A binder for this site on the fungal stress-response A/B barrel domain-containing protein faced a chemically mixed surface. Helices and loops placed charged and polar side chains, which are costly to strip of water, directly beside nonpolar ones that favor burial. Single changes to a nanobody (VHH) were examined against this surface, each compared with the best design so far, termed the current lead. All structures and binding effects were computed rather than measured.

Target sequence: MTIVHIVLFEFKPTVGLATIQDVCSRMLNLRTQCIHPTSQKPYIRASSGGRDNSPEGQQGGFSHGFVVEFENEDDRKYYLEKDPAHLSFVKSLDGIMQRARIVDYEPGVF

Starting nanobody: QVQLQESGGGLVQPGGSLRLSCAASGFTSSLNGMYWVRQAPGEGREWVSVIIGDDGAAYYADSVKGRFTIARDNVKNTLYLLMDSLKSDDTAVYYCAAVSLDIETGEPKAHWGQGTQVTVSS

Predicted structure:
């Protein structure tokens, strides 16, 4: 069952634009780096993201958002717990990220 | 079309060393991420080491940290795995893998070599 993984980022105020753009590029590149060793295939079904441009003013301090899709729970579990590309990306955010907000759902399940 | 060919495997005694090579061909630019993955007899595949990004940041599975070194030669388009202090548990077929984007669809595509056997036995 498809899993949608939503990530919102708030960067520390000392972080410059070049670093923000580098982080965003590396986040999107995970789709080209994450391979599941069992299936032998890339397993991120879709990925997109960008800087917030909502006029509603309800961002809560988050400046950037990303959506990552997995085919199933096993792929998400590997991504979160074992994938070297993802784990190294997360570690690289130390000292850069103020907050992250994460929400996951299965489409149509309320 | 990207092709990957591993070499350098063989039989070695415990405590010994080997250098594996993975030659990449059929591409026009540097690959953004390259992996070493191994499969022991009767086991699933497990990642061993990866080199990511243009700066070549290297990452290792806990089971090989401090013993294995991954390196990339961008001029020769060759990935290496230096394996030191080998143990019987390191016996496996070692595969090189990389991901590219399909030109027409933009979808990621994994490429795998044929594998090279490493056997650690006295």
């Amino acid at each position: 069952m498809t899993i949608v993984h939503i990530v919102l980022f708030e960067f520390k105020p000392t972080v410059g634009l070049a670093t923000i753009q580098d982080v965003c590029s590396r986040m999107l590149n995970l789709r080209t780096q994450c391979i599941h060793p069992t299936s032998q295939k890339p397993y991120i079904r879709a990925s997109s993201g960008g800087r917030d441009n909502s006029p509603e003013g309800q961002q809560g301090g988050f400046s950037h958002g990303f959506v990552v899709e997995f085919e199933n729970e096993d792929d998400r579990k590997y991504y979160l717990e074992k994938d070297p590309a993802h784990l190294s990306f997360v570690k690289s955010l130390d000292g850069i990220m103020q907050r992250a907000r994460i929400v996951d759902y299965e489409p149509g399940v309320f | 079309q990207v092709q990957l060919q591993e070499s350098g495997g063989g039989l070695v005694q415990p405590g010994g060393s080997l250098r594996l090579s993975c030659a990449a061909s059929g591409f026009t630019s540097s690959l953004n991420g390259m992996y070493w993955v191994r499969q022991a007899p009767g086991e699933g595949r497990e990642w061993v080491s990866v080199i990511i990004g243009d700066d070549g940041a290297a990452y290792y599975a806990d089971s090989v940290k401090g013993r294995f070194t991954i390196a990339r030669d961008n001029v020769k388009n060759t990935l290496y795995l230096l394996m030191d202090s080998l143990k019987s548990d390191d016996t496996a077929v070692y595969y090189c893998a990389a991901v590219s984007l399909d030109i027409e669809t933009g979808e990621p595509k994994a490429h795998w070599g044929q594998g090279t056997q490493v056997t650690v036995s006295s």

Numbering is sequential along each chain and follows no antibody scheme. Residues belong to the nanobody unless identified as the target's.

## Trial 1: N32Q

Relative to the starting design, N32Q greatly weakened the predicted association with the target. In CDR1, N32 had only grazed target T32 and Q33, and the variant could not be placed reliably. Glutamine carries the same amide one methylene farther out, but such faint initial contacts did not explain so large a loss. The change was dropped.

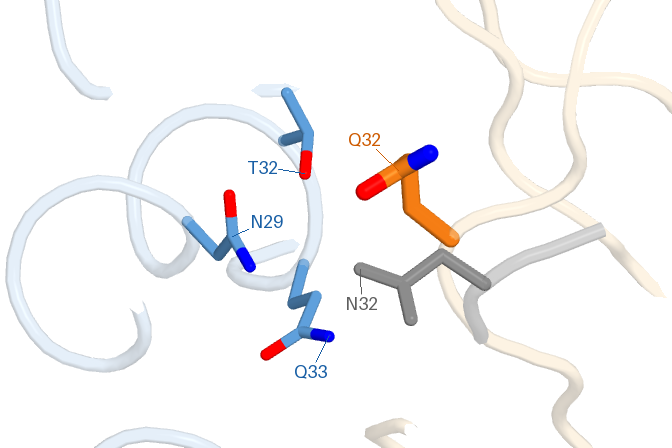
N32Q near target N29, T32 and Q33, with the old side chain gray, the new one orange and target residues blue. Only one of the repeated predictions is pictured each time, with dashes for its possible hydrogen bonds; the discussion ignores those that don't recur across predictions.

## Trial 2: Y59V

Y59V was predicted to stabilize the complex substantially, and the variant became the current lead. The CDR2 tyrosine had rested against target S88, whereas valine only brushed target P84 and S88. Elsewhere, N32 gained packing against target T32, and W112 took over from V99 against target I35. Removing the bulky ring may have let the nanobody settle more favorably.

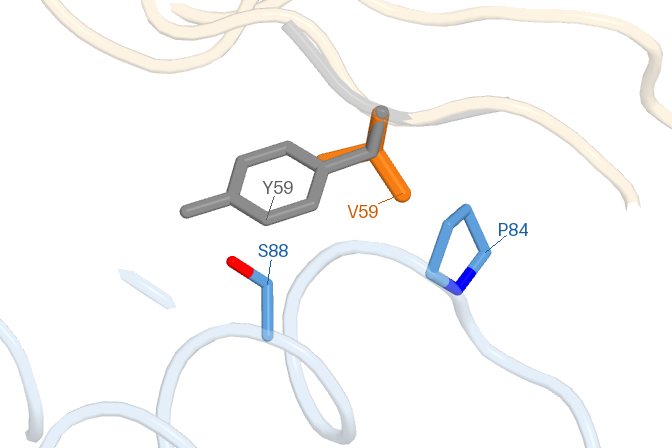
Y59V beside target P84 and S88.

## Trial 3: G33A

The outcome of G33A was a gain in predicted binding, and it joined Y59V in the current lead. Glycine at this CDR1 position had made no persistent contact, while alanine lay against target Q33. Its methyl group plausibly filled a small gap and may also have restrained the backbone.

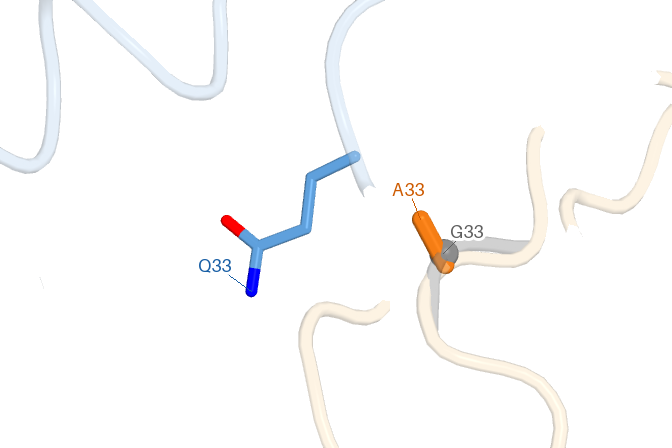
G33A beside target Q33.

## Trial 4: E107P

Of the current lead and the E107P variant, the better predicted binder was by far the lead. In CDR3, E107 had formed a salt bridge with target R31, which proline scarcely reached. New packing of V99 against target I35 and P108 against target T32 did not compensate. Besides removing the charge, a second consecutive proline may have constrained the loop unfavorably.

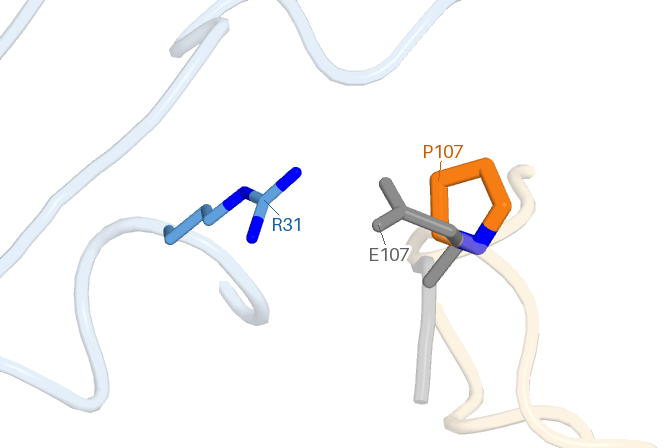
E107P beside target R31.

## Trial 5: K109W

Given K109W, the nanobody was expected to bind about as well as before, so lysine was retained. Both side chains at this CDR3 position only skirted target P42, suggesting that the large indole found no surface to cover.

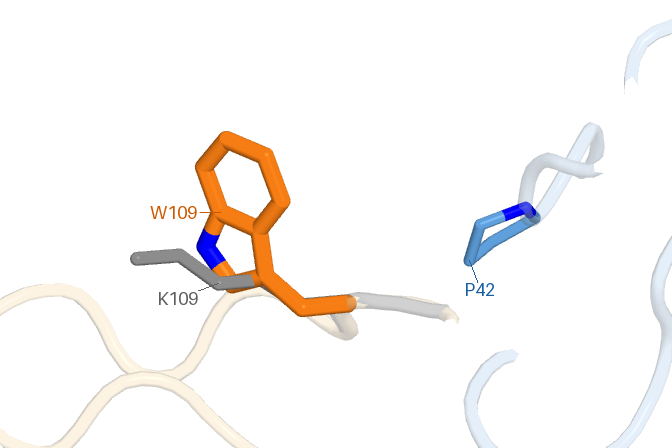
K109W near target P42.

## Trial 6: Y35I

Compared with the current lead, Y35I sharply weakened the modelled association and was set aside. Y35 in CDR1 had hydrogen-bonded to the backbone of target Q33 and packed against target I35. Isoleucine preserved that packing but had no hydroxyl for the bond, a likely source of the loss. V99 also replaced W112 against target I35.

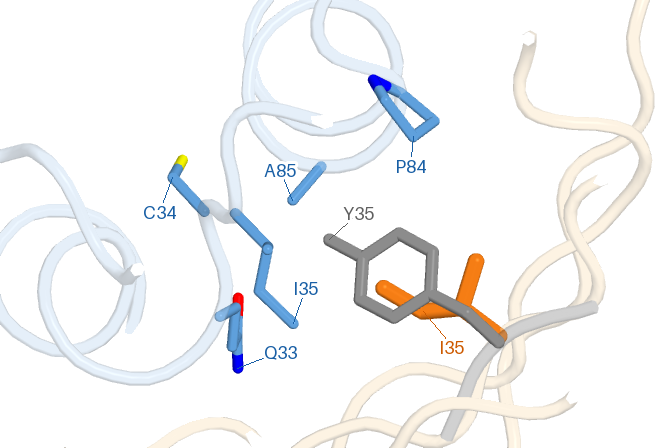
Y35I among target Q33, C34, I35, P84 and A85.

## Trial 7: K109Y

K109Y left the computed stability of the complex essentially unchanged and was not adopted. Like lysine, tyrosine made only glancing contact with target P42. P108 gained packing against target T32 while A110 lost its contact with target P42, shifts that may have offset each other.

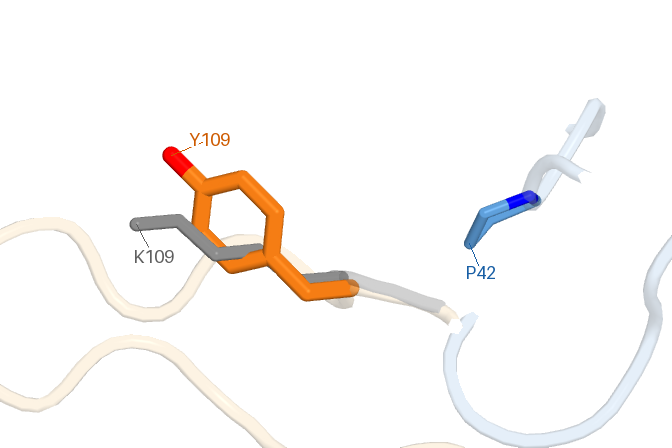
K109Y near target P42.

## Trial 8: Y35D

Y35D resulted in a large loss of predicted binding, and tyrosine stayed. No dependable bound arrangement emerged. Aspartate was probably too short to replace the bond to the backbone of target Q33, and it would have put a charge beside the nonpolar target I35.

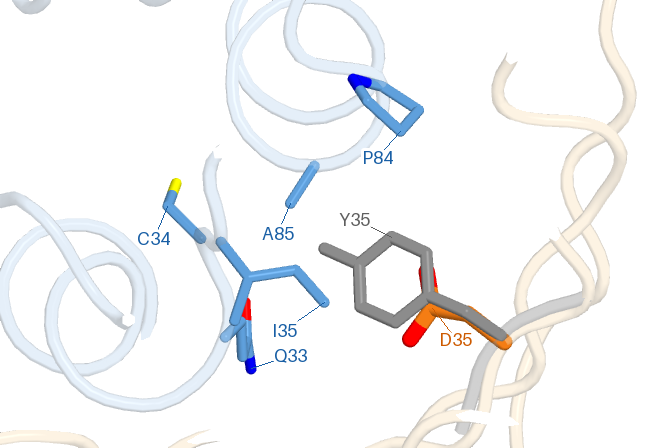
Y35D overlaid on the current lead's pose, with target Q33, C34, I35, P84 and A85.

## Trial 9: A110Y

Between the current lead and the A110Y variant, the prediction strongly favored the lead. The methyl group of A110, in CDR3, had sat against target P42, whereas the variant's placement was uncertain. An aromatic ring presumably needed more room than this target loop allowed.

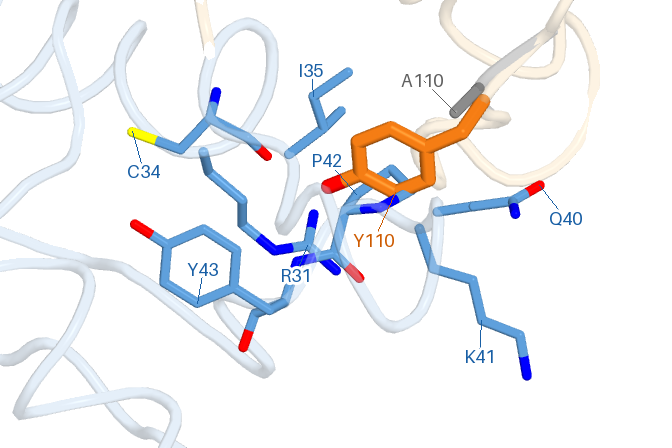
A110Y overlaid on the current lead's pose, with target R31, I35, Q40, P42 and their neighbors.

## Trial 10: A110M

With A110M, the nanobody was expected to bind far worse, so alanine was kept. No reliable model showed what replaced its contact with target P42. That flexible methionine fared poorly, as tyrosine had, pointed to a limit on size.

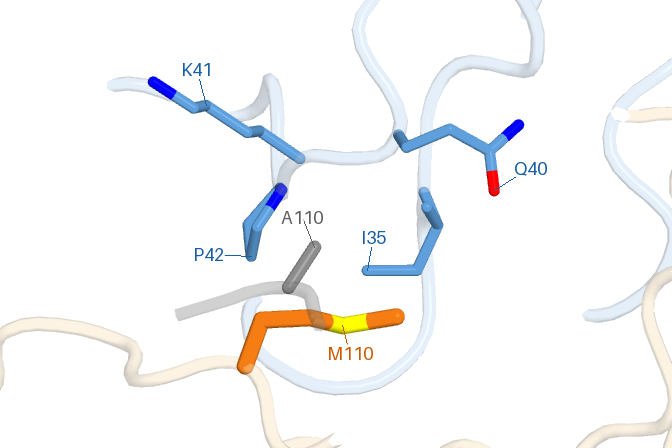
A110M among target I35, Q40, K41 and P42.

## Trial 11: P108A

Relative to the current lead, P108A weakened the predicted association and was discarded. P108 in CDR3 had lain against both target R31 and P42. Alanine kept only the latter contact, and the salt bridge from E107 to target R31 also disappeared. The proline ring may therefore have both covered the arginine and helped position its partner.

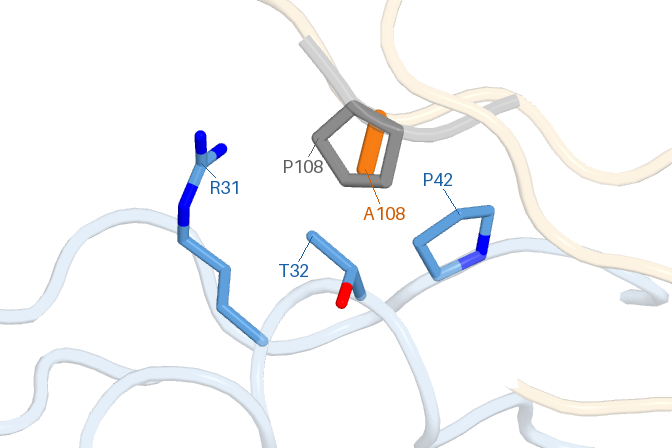
P108A with target R31, T32 and P42.

## Trial 12: P108V

P108V left the modelled complex about as stable as before, and proline remained. Valine preserved packing against target R31 and P42 and added target T32. The E107 salt bridge was again lost, but the G106 backbone hydrogen-bonded to target R31, and V59 packed against target P84. The salt bridge thus appeared dispensable when other contacts took its place.

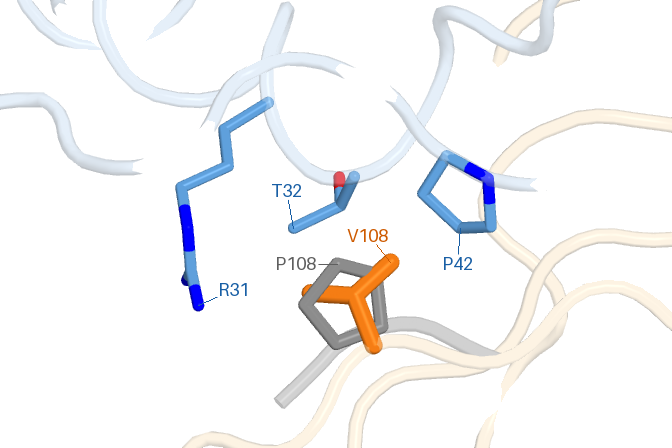
P108V with target R31, T32 and P42.

## Trial 13: A33Y

The outcome of A33Y was a severe loss of computed binding, and the current lead stood. Alanine had fitted against target Q33, but the tyrosine variant could not be positioned with confidence. A space suited to a methyl group probably could not hold a phenol ring.

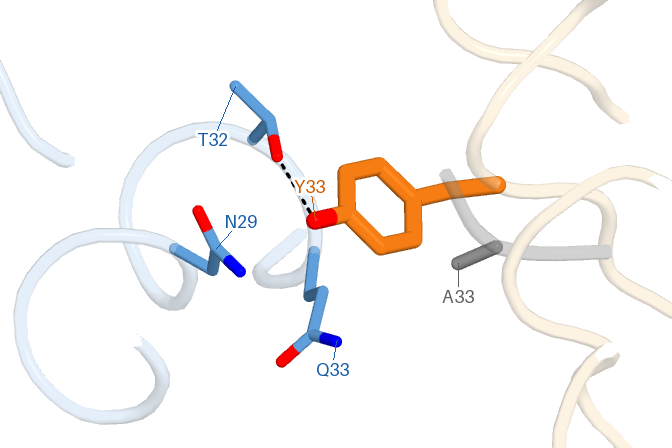
A33Y near target N29, T32 and Q33.

## Trial 14: K109S

Of the current lead and the K109S variant, neither was clearly the better predicted binder, so the lead was kept. Serine, like lysine, hardly met target P42. Y35 gained packing against target P84, while K65 came near the similarly charged target K91, with no evident net effect.

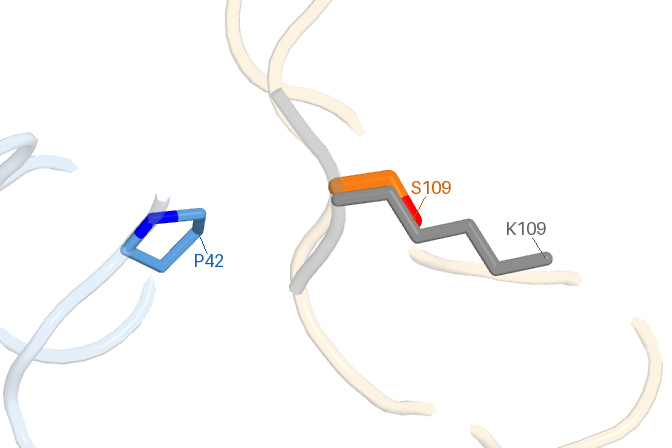
K109S near target P42.

## Trial 15: A33N

Given A33N, the nanobody was predicted to bind much less well, and alanine was retained. Asparagine still contacted target Q33, but I52 lost its packing there, and N32 lost its packing against target T32 as P108 gained it. Even this modestly larger, polar side chain may have displaced its neighbors.

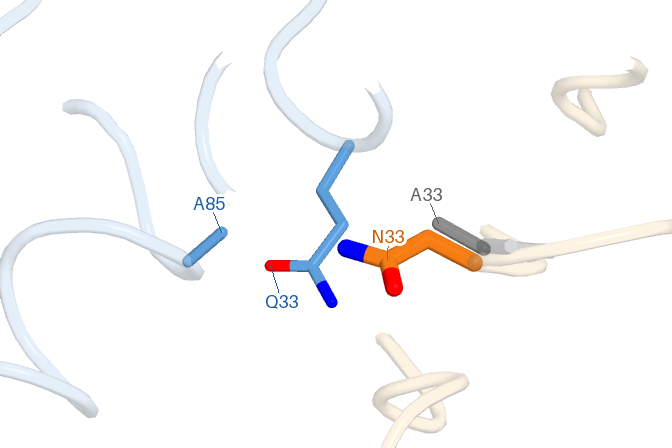
A33N beside target Q33 and A85.

## Trial 16: N32H

Against the current lead, N32H did not appreciably alter the predicted association and was not carried forward. In this lead, N32 both hydrogen-bonded to and packed against target T32, and histidine did the same. Its ring nitrogens can stand in for an amide, which probably accounted for the tolerance.

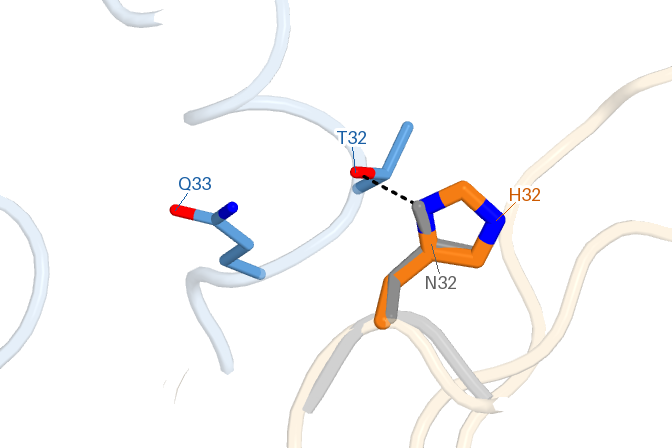
N32H beside target T32 and Q33.

## The resulting design

The best design overall was Y59V/G33A, predicted to bind far better than the start through a confidently modelled interface.

Final sequence: QVQLQESGGGLVQPGGSLRLSCAASGFTSSLNAMYWVRQAPGEGREWVSVIIGDDGAAVYADSVKGRFTIARDNVKNTLYLLMDSLKSDDTAVYYCAAVSLDIETGEPKAHWGQGTQVTVSS

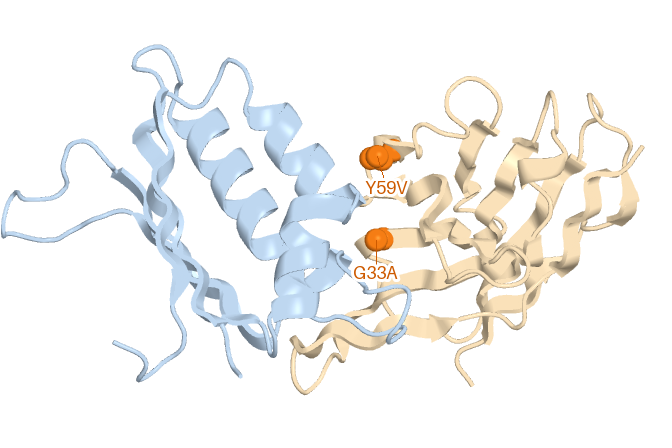
The final complex, with the target pale blue, the nanobody pale orange and the Y59V/G33A side chains as orange spheres.

The predictions favored a binder that paired hydrogen bonds to the target's backbone with close packing. Y35 bonded to target Q33 while covering target I35, and neither isoleucine nor aspartate could replace it. Framework W47 and W112 made similar backbone bonds to target K82 and Q40, supported by packing from R45, V50, I52, V99 and L101, although none of these was varied. Target R31 was best engaged by E107 alongside proline or valine at 108, and target T32 by asparagine or histidine at 32.

Elsewhere, the predictions favored compact side chains: alanine at 33 against target Q33, alanine at 110 against target P42, and valine over tyrosine at 59. Position 109 tolerated every replacement tried. The features to avoid were added bulk at 33 or 110, loss of tyrosine at 35, proline at 107, alanine at 108 and, at least in the starting background, glutamine at 32.